# Nanobody mutations against a Tistrella effector binding domain protein

The target is a bacterial transcription activator effector binding domain-containing protein from Tistrella: MTDIATPPPGFSRCRSGGFAVTGLAAIVSNDDPDAIGALWGRWFAERPLEGRPCAEAATFAVYDRYQGDHSAPFRLTIGRVLVPGLAVPDGLIRIDLAAADFLVLQTAGPQPAALAAGWARIWQTLPDRAFRADFDRWPDAEPDRADIHVELRA

Starting nanobody, numbered sequentially along its chain: EVQLVESGGGVVQPGGSLRLSCAASGFTLSSYDMYWYRQAAGIERELIAAIDRDGDTYYVDSVKGRFTISRDNSENTMYLQMNSLRAEDTGLYYCARLEVDYNDSGFLSGYYISWGQGTLVTVSS

All structures and effects on binding here are computed, not measured.

## L108F

Q: The starting nanobody is the first template, the design to beat. Its CDR3 residue L108 lies against target E56 and V81. How does L108F stack up in predicted binding?

A: Far ahead, and it becomes the template. F108 keeps target E56 and trades V81 for F19, F60 and R137, while binder V100 gains target E56 and binder F107 gains target S12. The ring probably suits an aromatic patch that leucine does not reach.

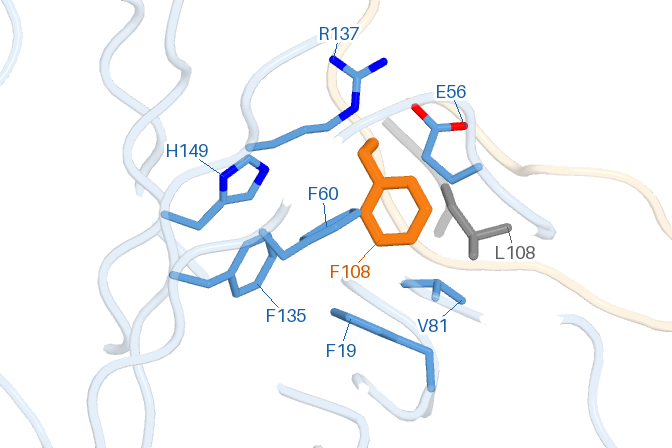
L108F beside target F19, E56, F60 and R137, with the old side chain gray, the new one orange and target residues blue. These views use one predicted model apiece and draw its polar contacts as dashes; some don't hold up in repeat predictions, and the text doesn't count them.

## Y58F

Q: Binder Y58, in CDR2, rests on target P53 and L86. Does Y58F lose or gain predicted affinity relative to the template?

A: Neither, so the template keeps Y58. Phenylalanine touches the same nonpolar residues, suggesting that the tyrosine hydroxyl adds little.

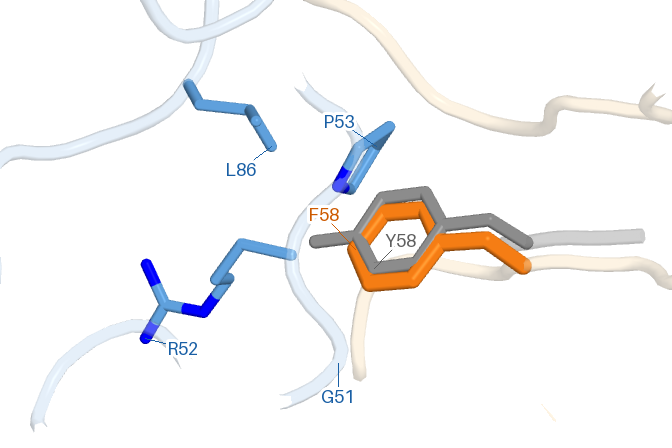
Y58F beside target G51, R52, P53 and L86.

## Y58N+N103L

Q: Binder Y58 contacts target P53 and L86, and N103 in CDR3 contacts target C14. Claim: Y58N+N103L and the template are predicted to bind about equally. True or false?

A: False; the mutant is predicted to bind far worse and is dropped. Its placement on the target is too uncertain to describe contacts. Swapping a ring for a small polar amide may leave a nonpolar patch uncovered, but either mutation could be responsible.

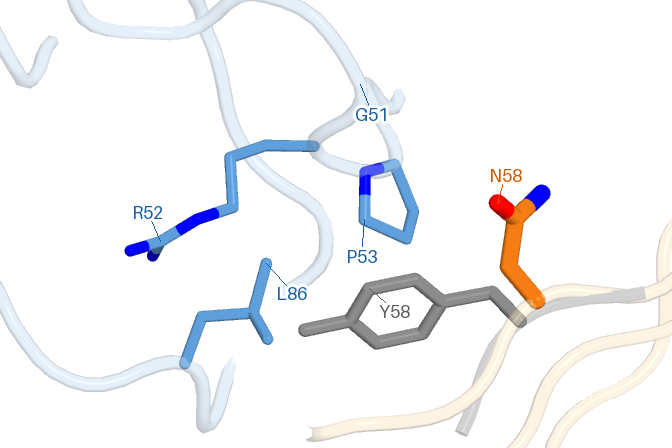
Y58N with target G51, R52, P53 and L86.

## F108W+Y111V

Q: In CDR3, F108 meets target F19, E56, F60 and R137, while Y111 meets target F19, V81 and P84. How does F108W+Y111V compare with the template in modelled binding?

A: Far behind it. W108 keeps the phenylalanine's partners, adds target F135 and hydrogen bonds to target E56, which loses its bond to binder Y102. V111 touches only target A55. Valine may be too short to replace the tyrosine, or tryptophan may disturb its neighbors; this mutant cannot separate the two.

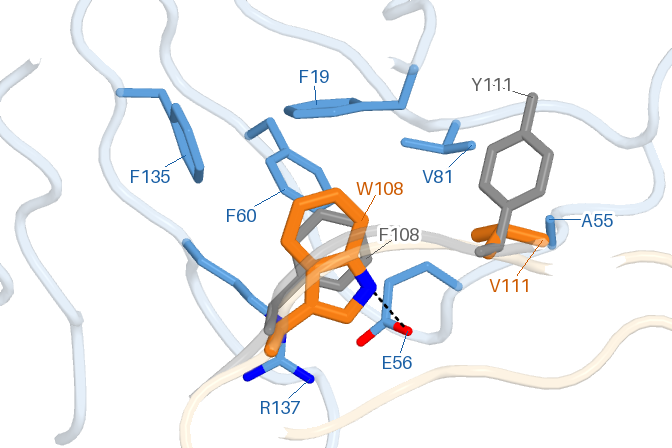
F108W+Y111V among target F19, A55, E56, F60, V81, F135 and R137.

## F108E

Q: Binder F108 sits against target F19, E56, F60 and R137. Is F108E expected to lose or gain affinity relative to the template?

A: It loses predicted affinity. E108 makes a backbone hydrogen bond to target E56, but brings like charges close together. The binder shifts, its F107 moves onto target F19, F60 and F135, and its V100 contact and Y102 bond with target E56 disappear. Repulsion and the missing ring probably outweigh any compensation from F107.

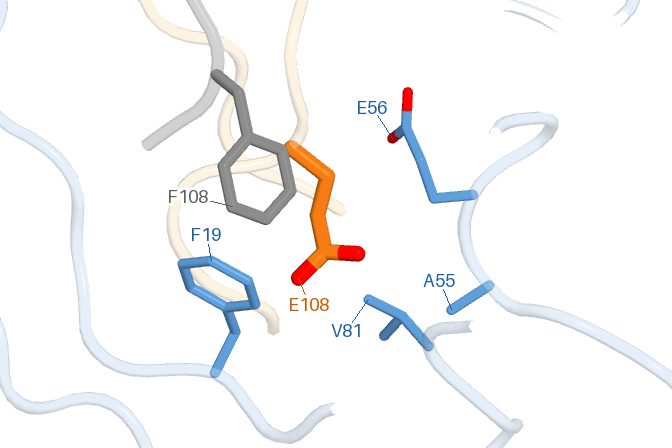
F108E near target F19, A55, E56 and V81, with the old binder laid onto the new pose.

## F108S

Q: F108S puts a small polar side chain where the binder's ring meets target F19 and F60. Claim: mutant and template have about equal computed affinity. True or false?

A: False; the mutant's computed affinity is far lower. S108 offers only a backbone hydrogen bond to target E56, which loses its V100 contact and Y102 bond from the binder. Serine is uncharged, so losing the ring's packing appears costly even without repulsion.

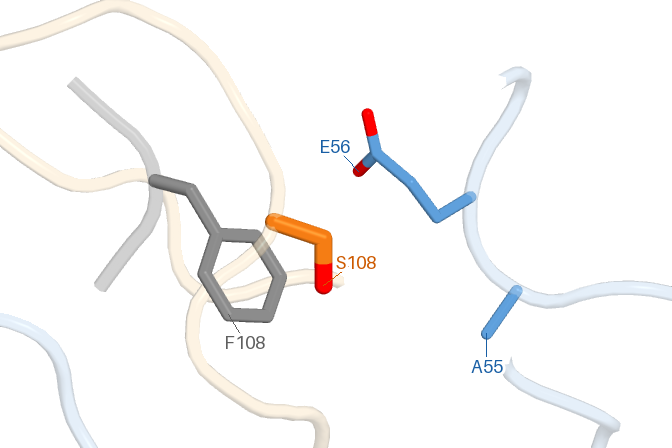
F108S near target A55 and E56, with the old binder superimposed on the new pose.

## F108V

Q: F108V exchanges the same binder ring, which spans target F19, E56, F60 and R137, for a branched hydrocarbon. Where does its predicted binding stand against the template?

A: Behind it. V108 touches target E56 and bonds to it through the backbone, but misses the aromatic residues. Binder F107 also leaves target V104, Q106 and D147. Being nonpolar seems insufficient without the ring's reach and flat face.

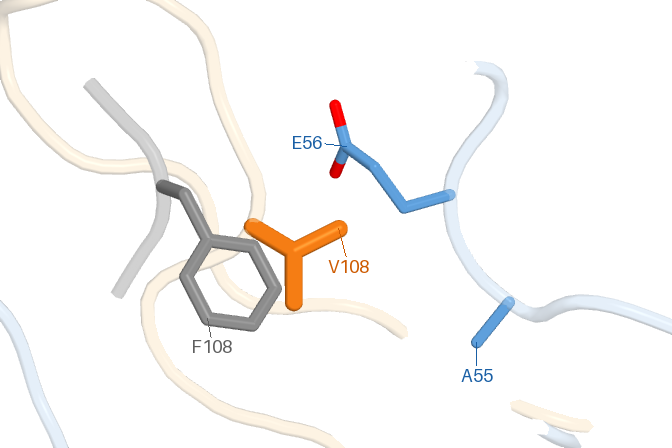
F108V near target A55 and E56, with the old binder overlaid on the new pose.

## I113F

Q: Binder I113, late in CDR3, leans on target P84. Does I113F raise or lower the template's predicted affinity?

A: It lowers it sharply, so I113 stays. F113 still touches target P84, and the contacts do not explain the loss.

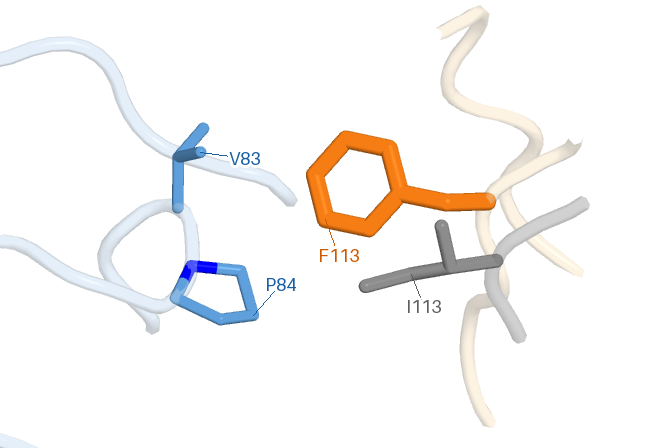
I113F beside target V83 and P84.

## V100Y

Q: Binder V100, in CDR3, touches target E56. Claim: V100Y is modelled to bind about as well as the template. True or false?

A: False; modelled binding is far weaker. Y100 touches target A55 instead, while binder F108 loses target F60 and binder F107 loses target S12. The bulky side chain may push the loop out of position.

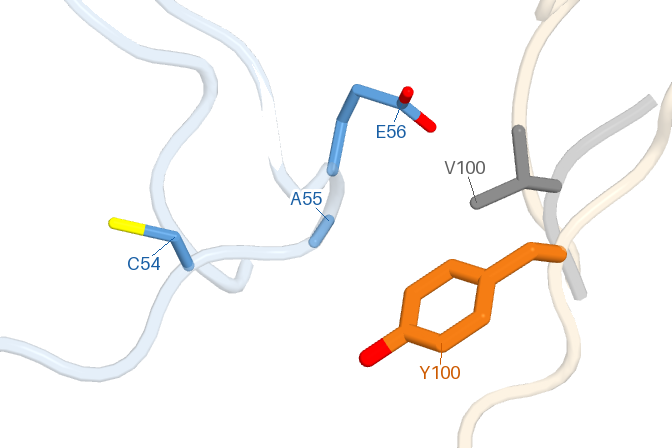
V100Y beside target C54, A55 and E56.

## Y102D+N103L

Q: In CDR3, Y102 lies against target E56 and hydrogen bonds to it, and N103 touches target C14. How does Y102D+N103L stack up against the template in predicted binding?

A: Behind it. Neither new residue holds a steady target contact, although binder F108 gains target V81. Charged aspartate cannot donate tyrosine's hydrogen bond and may be repelled by target E56, but N103L could share the blame.

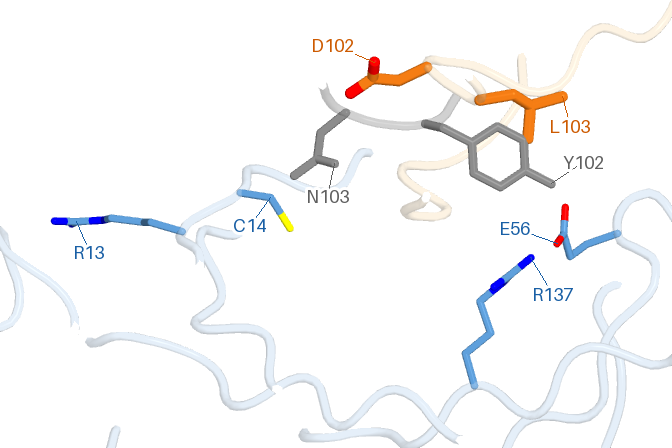
Y102D+N103L with target R13, C14, E56 and R137.

## F108K+S109Y

Q: Binder F108 covers target F19, E56, F60 and R137, and its CDR3 neighbor S109 bonds backbone to backbone with target G17. Does F108K+S109Y lose or gain computed affinity against the template?

A: It loses computed affinity. The binder shifts, leaving K108 just grazing target R15, S16 and G17. Y109 keeps the backbone bond and takes over target F19, F60, F135 and R137. The patch again seems to draw in a nearby ring, without full recovery.

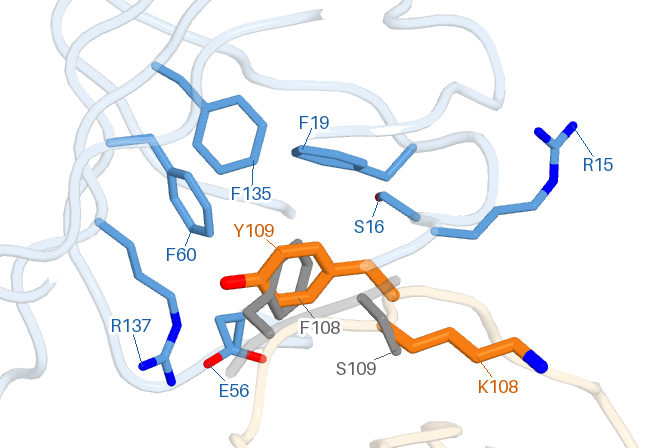
F108K+S109Y among target R15, S16, F19, E56, F60, F135 and R137.

## V100P+N103D

Q: Binder V100 touches target E56, and binder N103 touches target C14. Claim: V100P+N103D matches the template in predicted binding. True or false?

A: False; it is predicted to bind better and becomes the template. P100 only brushes target A55 and E56, and D103 keeps target C14. Binder F107 and F108 gain target C14 and V81, respectively. Proline may stiffen the loop, and aspartate may suit nearby target R13 and R15, but neither mutation is tested alone.

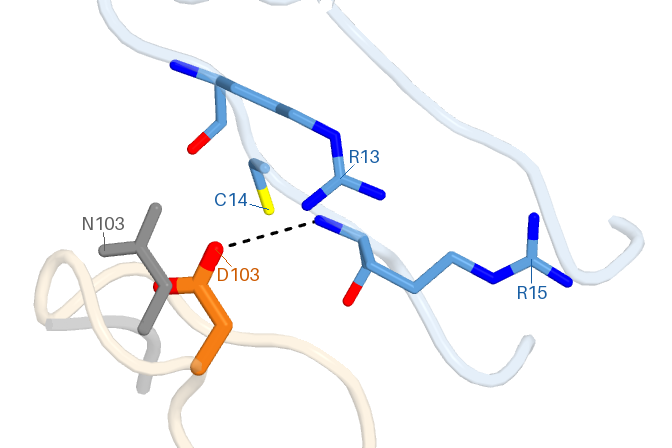
N103D beside target R13, C14 and R15.

## F108R

Q: Binder F108 now contacts target F19, E56, F60 and V81. How does F108R compare with the new template in expected binding?

A: Far behind it. R108 keeps target F19 and forms a salt bridge with target E56, but misses F60 and V81. Binder Y102 loses target E56, and binder D103 loses target C14. The charge pair apparently cannot repay the lost packing and hydrogen bond.

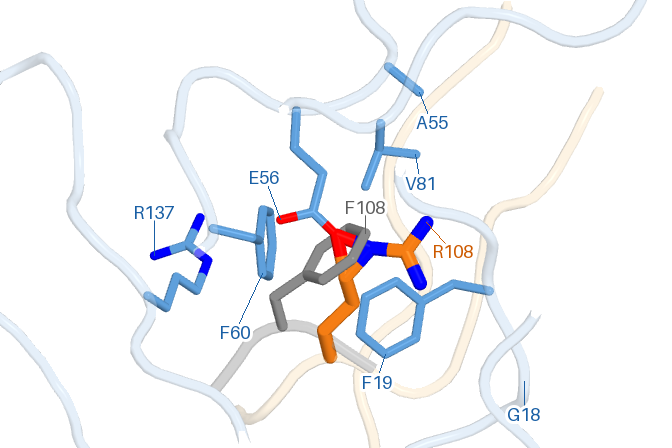
F108R among target F19, E56, F60, V81 and R137.

## S109T

Q: Binder S109 shares a backbone hydrogen bond with target G17. Does S109T lose or gain predicted affinity relative to the template?

A: It gains predicted affinity and is carried forward. The bond persists, while binder D103 and F107 lose target C14 and binder F108 loses target V81. These contacts do not explain the gain. Threonine's branching may favor an extended backbone suited to pairing with the target.

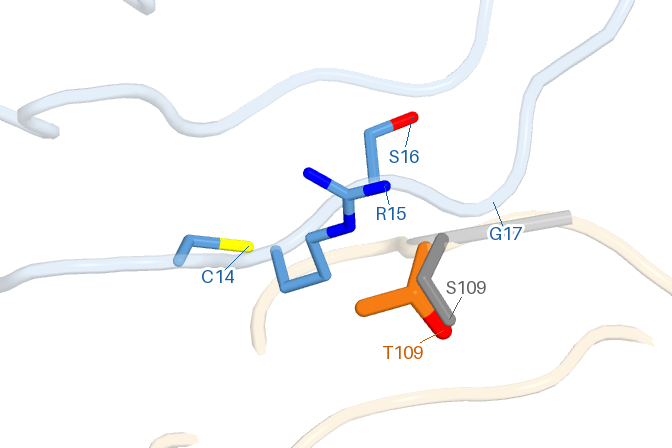
S109T alongside target C14, R15, S16 and G17.

## T109Y

Q: Binder T109 holds that backbone bond to target G17. Claim: T109Y and the template have about equal modelled affinity. True or false?

A: False; the mutant's modelled affinity is far lower. Y109 keeps the bond and adds packing against target R15, S16 and G17, so extra contact need not help. With binder F108 occupying the aromatic patch, a neighboring ring may fit poorly.

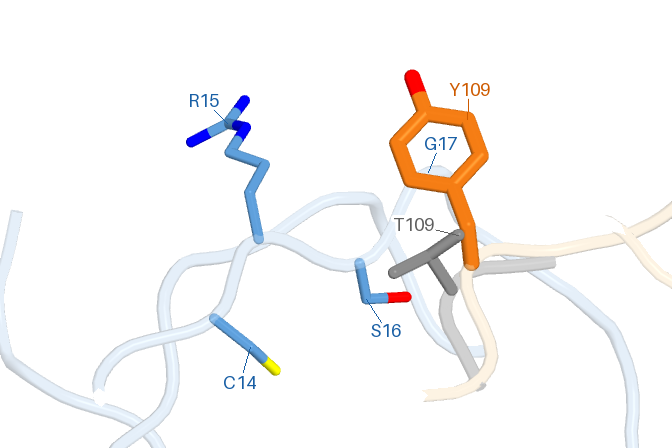
T109Y alongside target C14, R15, S16 and G17.

## L98Y+P100Y

Q: Early in CDR3, L98 rests on target A55, V83 and P84, and P100 skims target A55 and E56. Where does L98Y+P100Y stand against the template in predicted binding?

A: Far behind it, and no reliable bound structure emerges. Two large rings may crowd this surface. That would agree with V100Y, although the effect of L98Y alone is unknown.

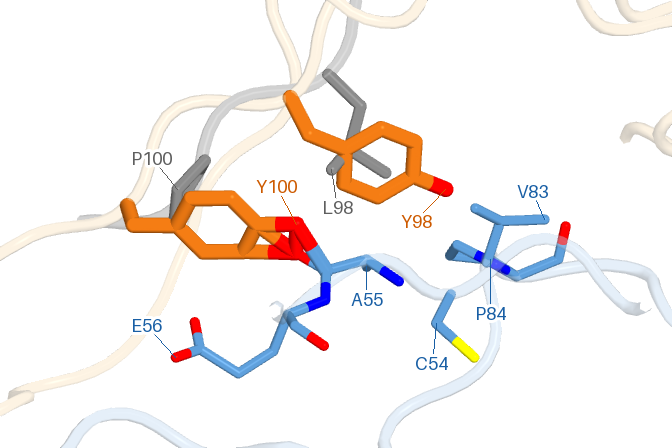
L98Y+P100Y with target C54, A55, E56, V83 and P84.

## S105D+Y112S

Q: Neither S105 nor Y112, both in CDR3, touches the target consistently. Is S105D+Y112S expected to lose or gain affinity relative to the template?

A: It gains predicted affinity and becomes the template. D105 only grazes target S12, and S112 has no steady contact. Binder F107 gains target Q106, binder F108 makes a backbone hydrogen bond to target S16, and binder T109 exchanges its bond to target G17 for contact with R15. The benefit may come indirectly from loop shape, and neither mutation can be credited alone.

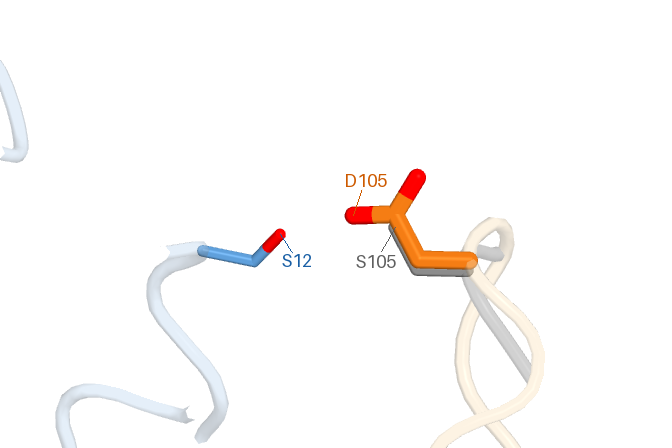
S105D near target S12.

## Y35Q

Q: Binder Y35, in CDR1, lies against target V83. Claim: Y35Q and the template are predicted to bind about equally. True or false?

A: True, so Y35 stays. Q35 still touches target V83, suggesting that a ring is unnecessary here. Binder L47 and A50 gain target G85 and P53, respectively. The binder also regains its bond to target G17 and loses the one to S16, so these arrangements may be comparable.

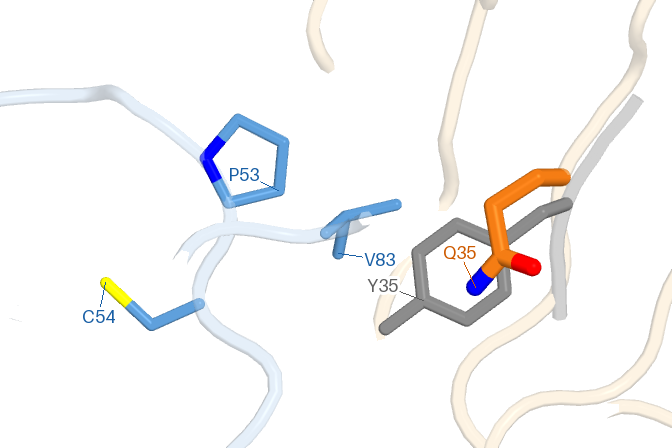
Y35Q beside target P53, C54 and V83.

## L108F+V100P+N103D+S109T+S105D+Y112S

The best design carries these mutations and is predicted to bind far better than the start, with a confidently modelled interface: EVQLVESGGGVVQPGGSLRLSCAASGFTLSSYDMYWYRQAAGIERELIAAIDRDGDTYYVDSVKGRFTISRDNSENTMYLQMNSLRAEDTGLYYCARLEPDYDDDGFFTGYSISWGQGTLVTVSS

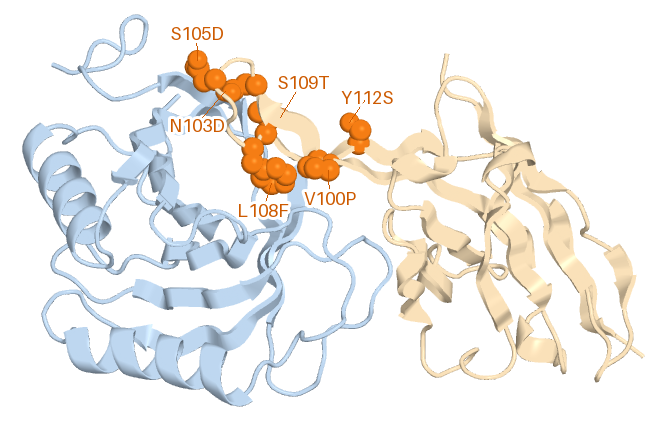
The final complex, with the target pale blue, the binder pale orange and side chains that differ from the start as orange spheres.

Above all, the predictions favor phenylalanine at binder position 108, against target F19, E56, F60 and R137. Around it, they favor threonine at 109 and the pairs P100 with D103 and D105 with S112.

The favored interface also retains binder Y102 as a hydrogen bond donor to target E56, and binder F107 against target S12, V104, Q106 and D147. Binder L98, Y111, I113 and framework Y37 gather nonpolar and aromatic surfaces around target P84, while framework L47 covers target V83 and L86. Binder position 58 accepts tyrosine or phenylalanine, and 35 accepts tyrosine or glutamine.

The predictions disfavor small, aliphatic or charged residues at binder position 108, tyrosine at 100 or 109, and phenylalanine at 113. Removing the rings at 58, 102 or 111 also looks risky, although that evidence comes only from paired mutations.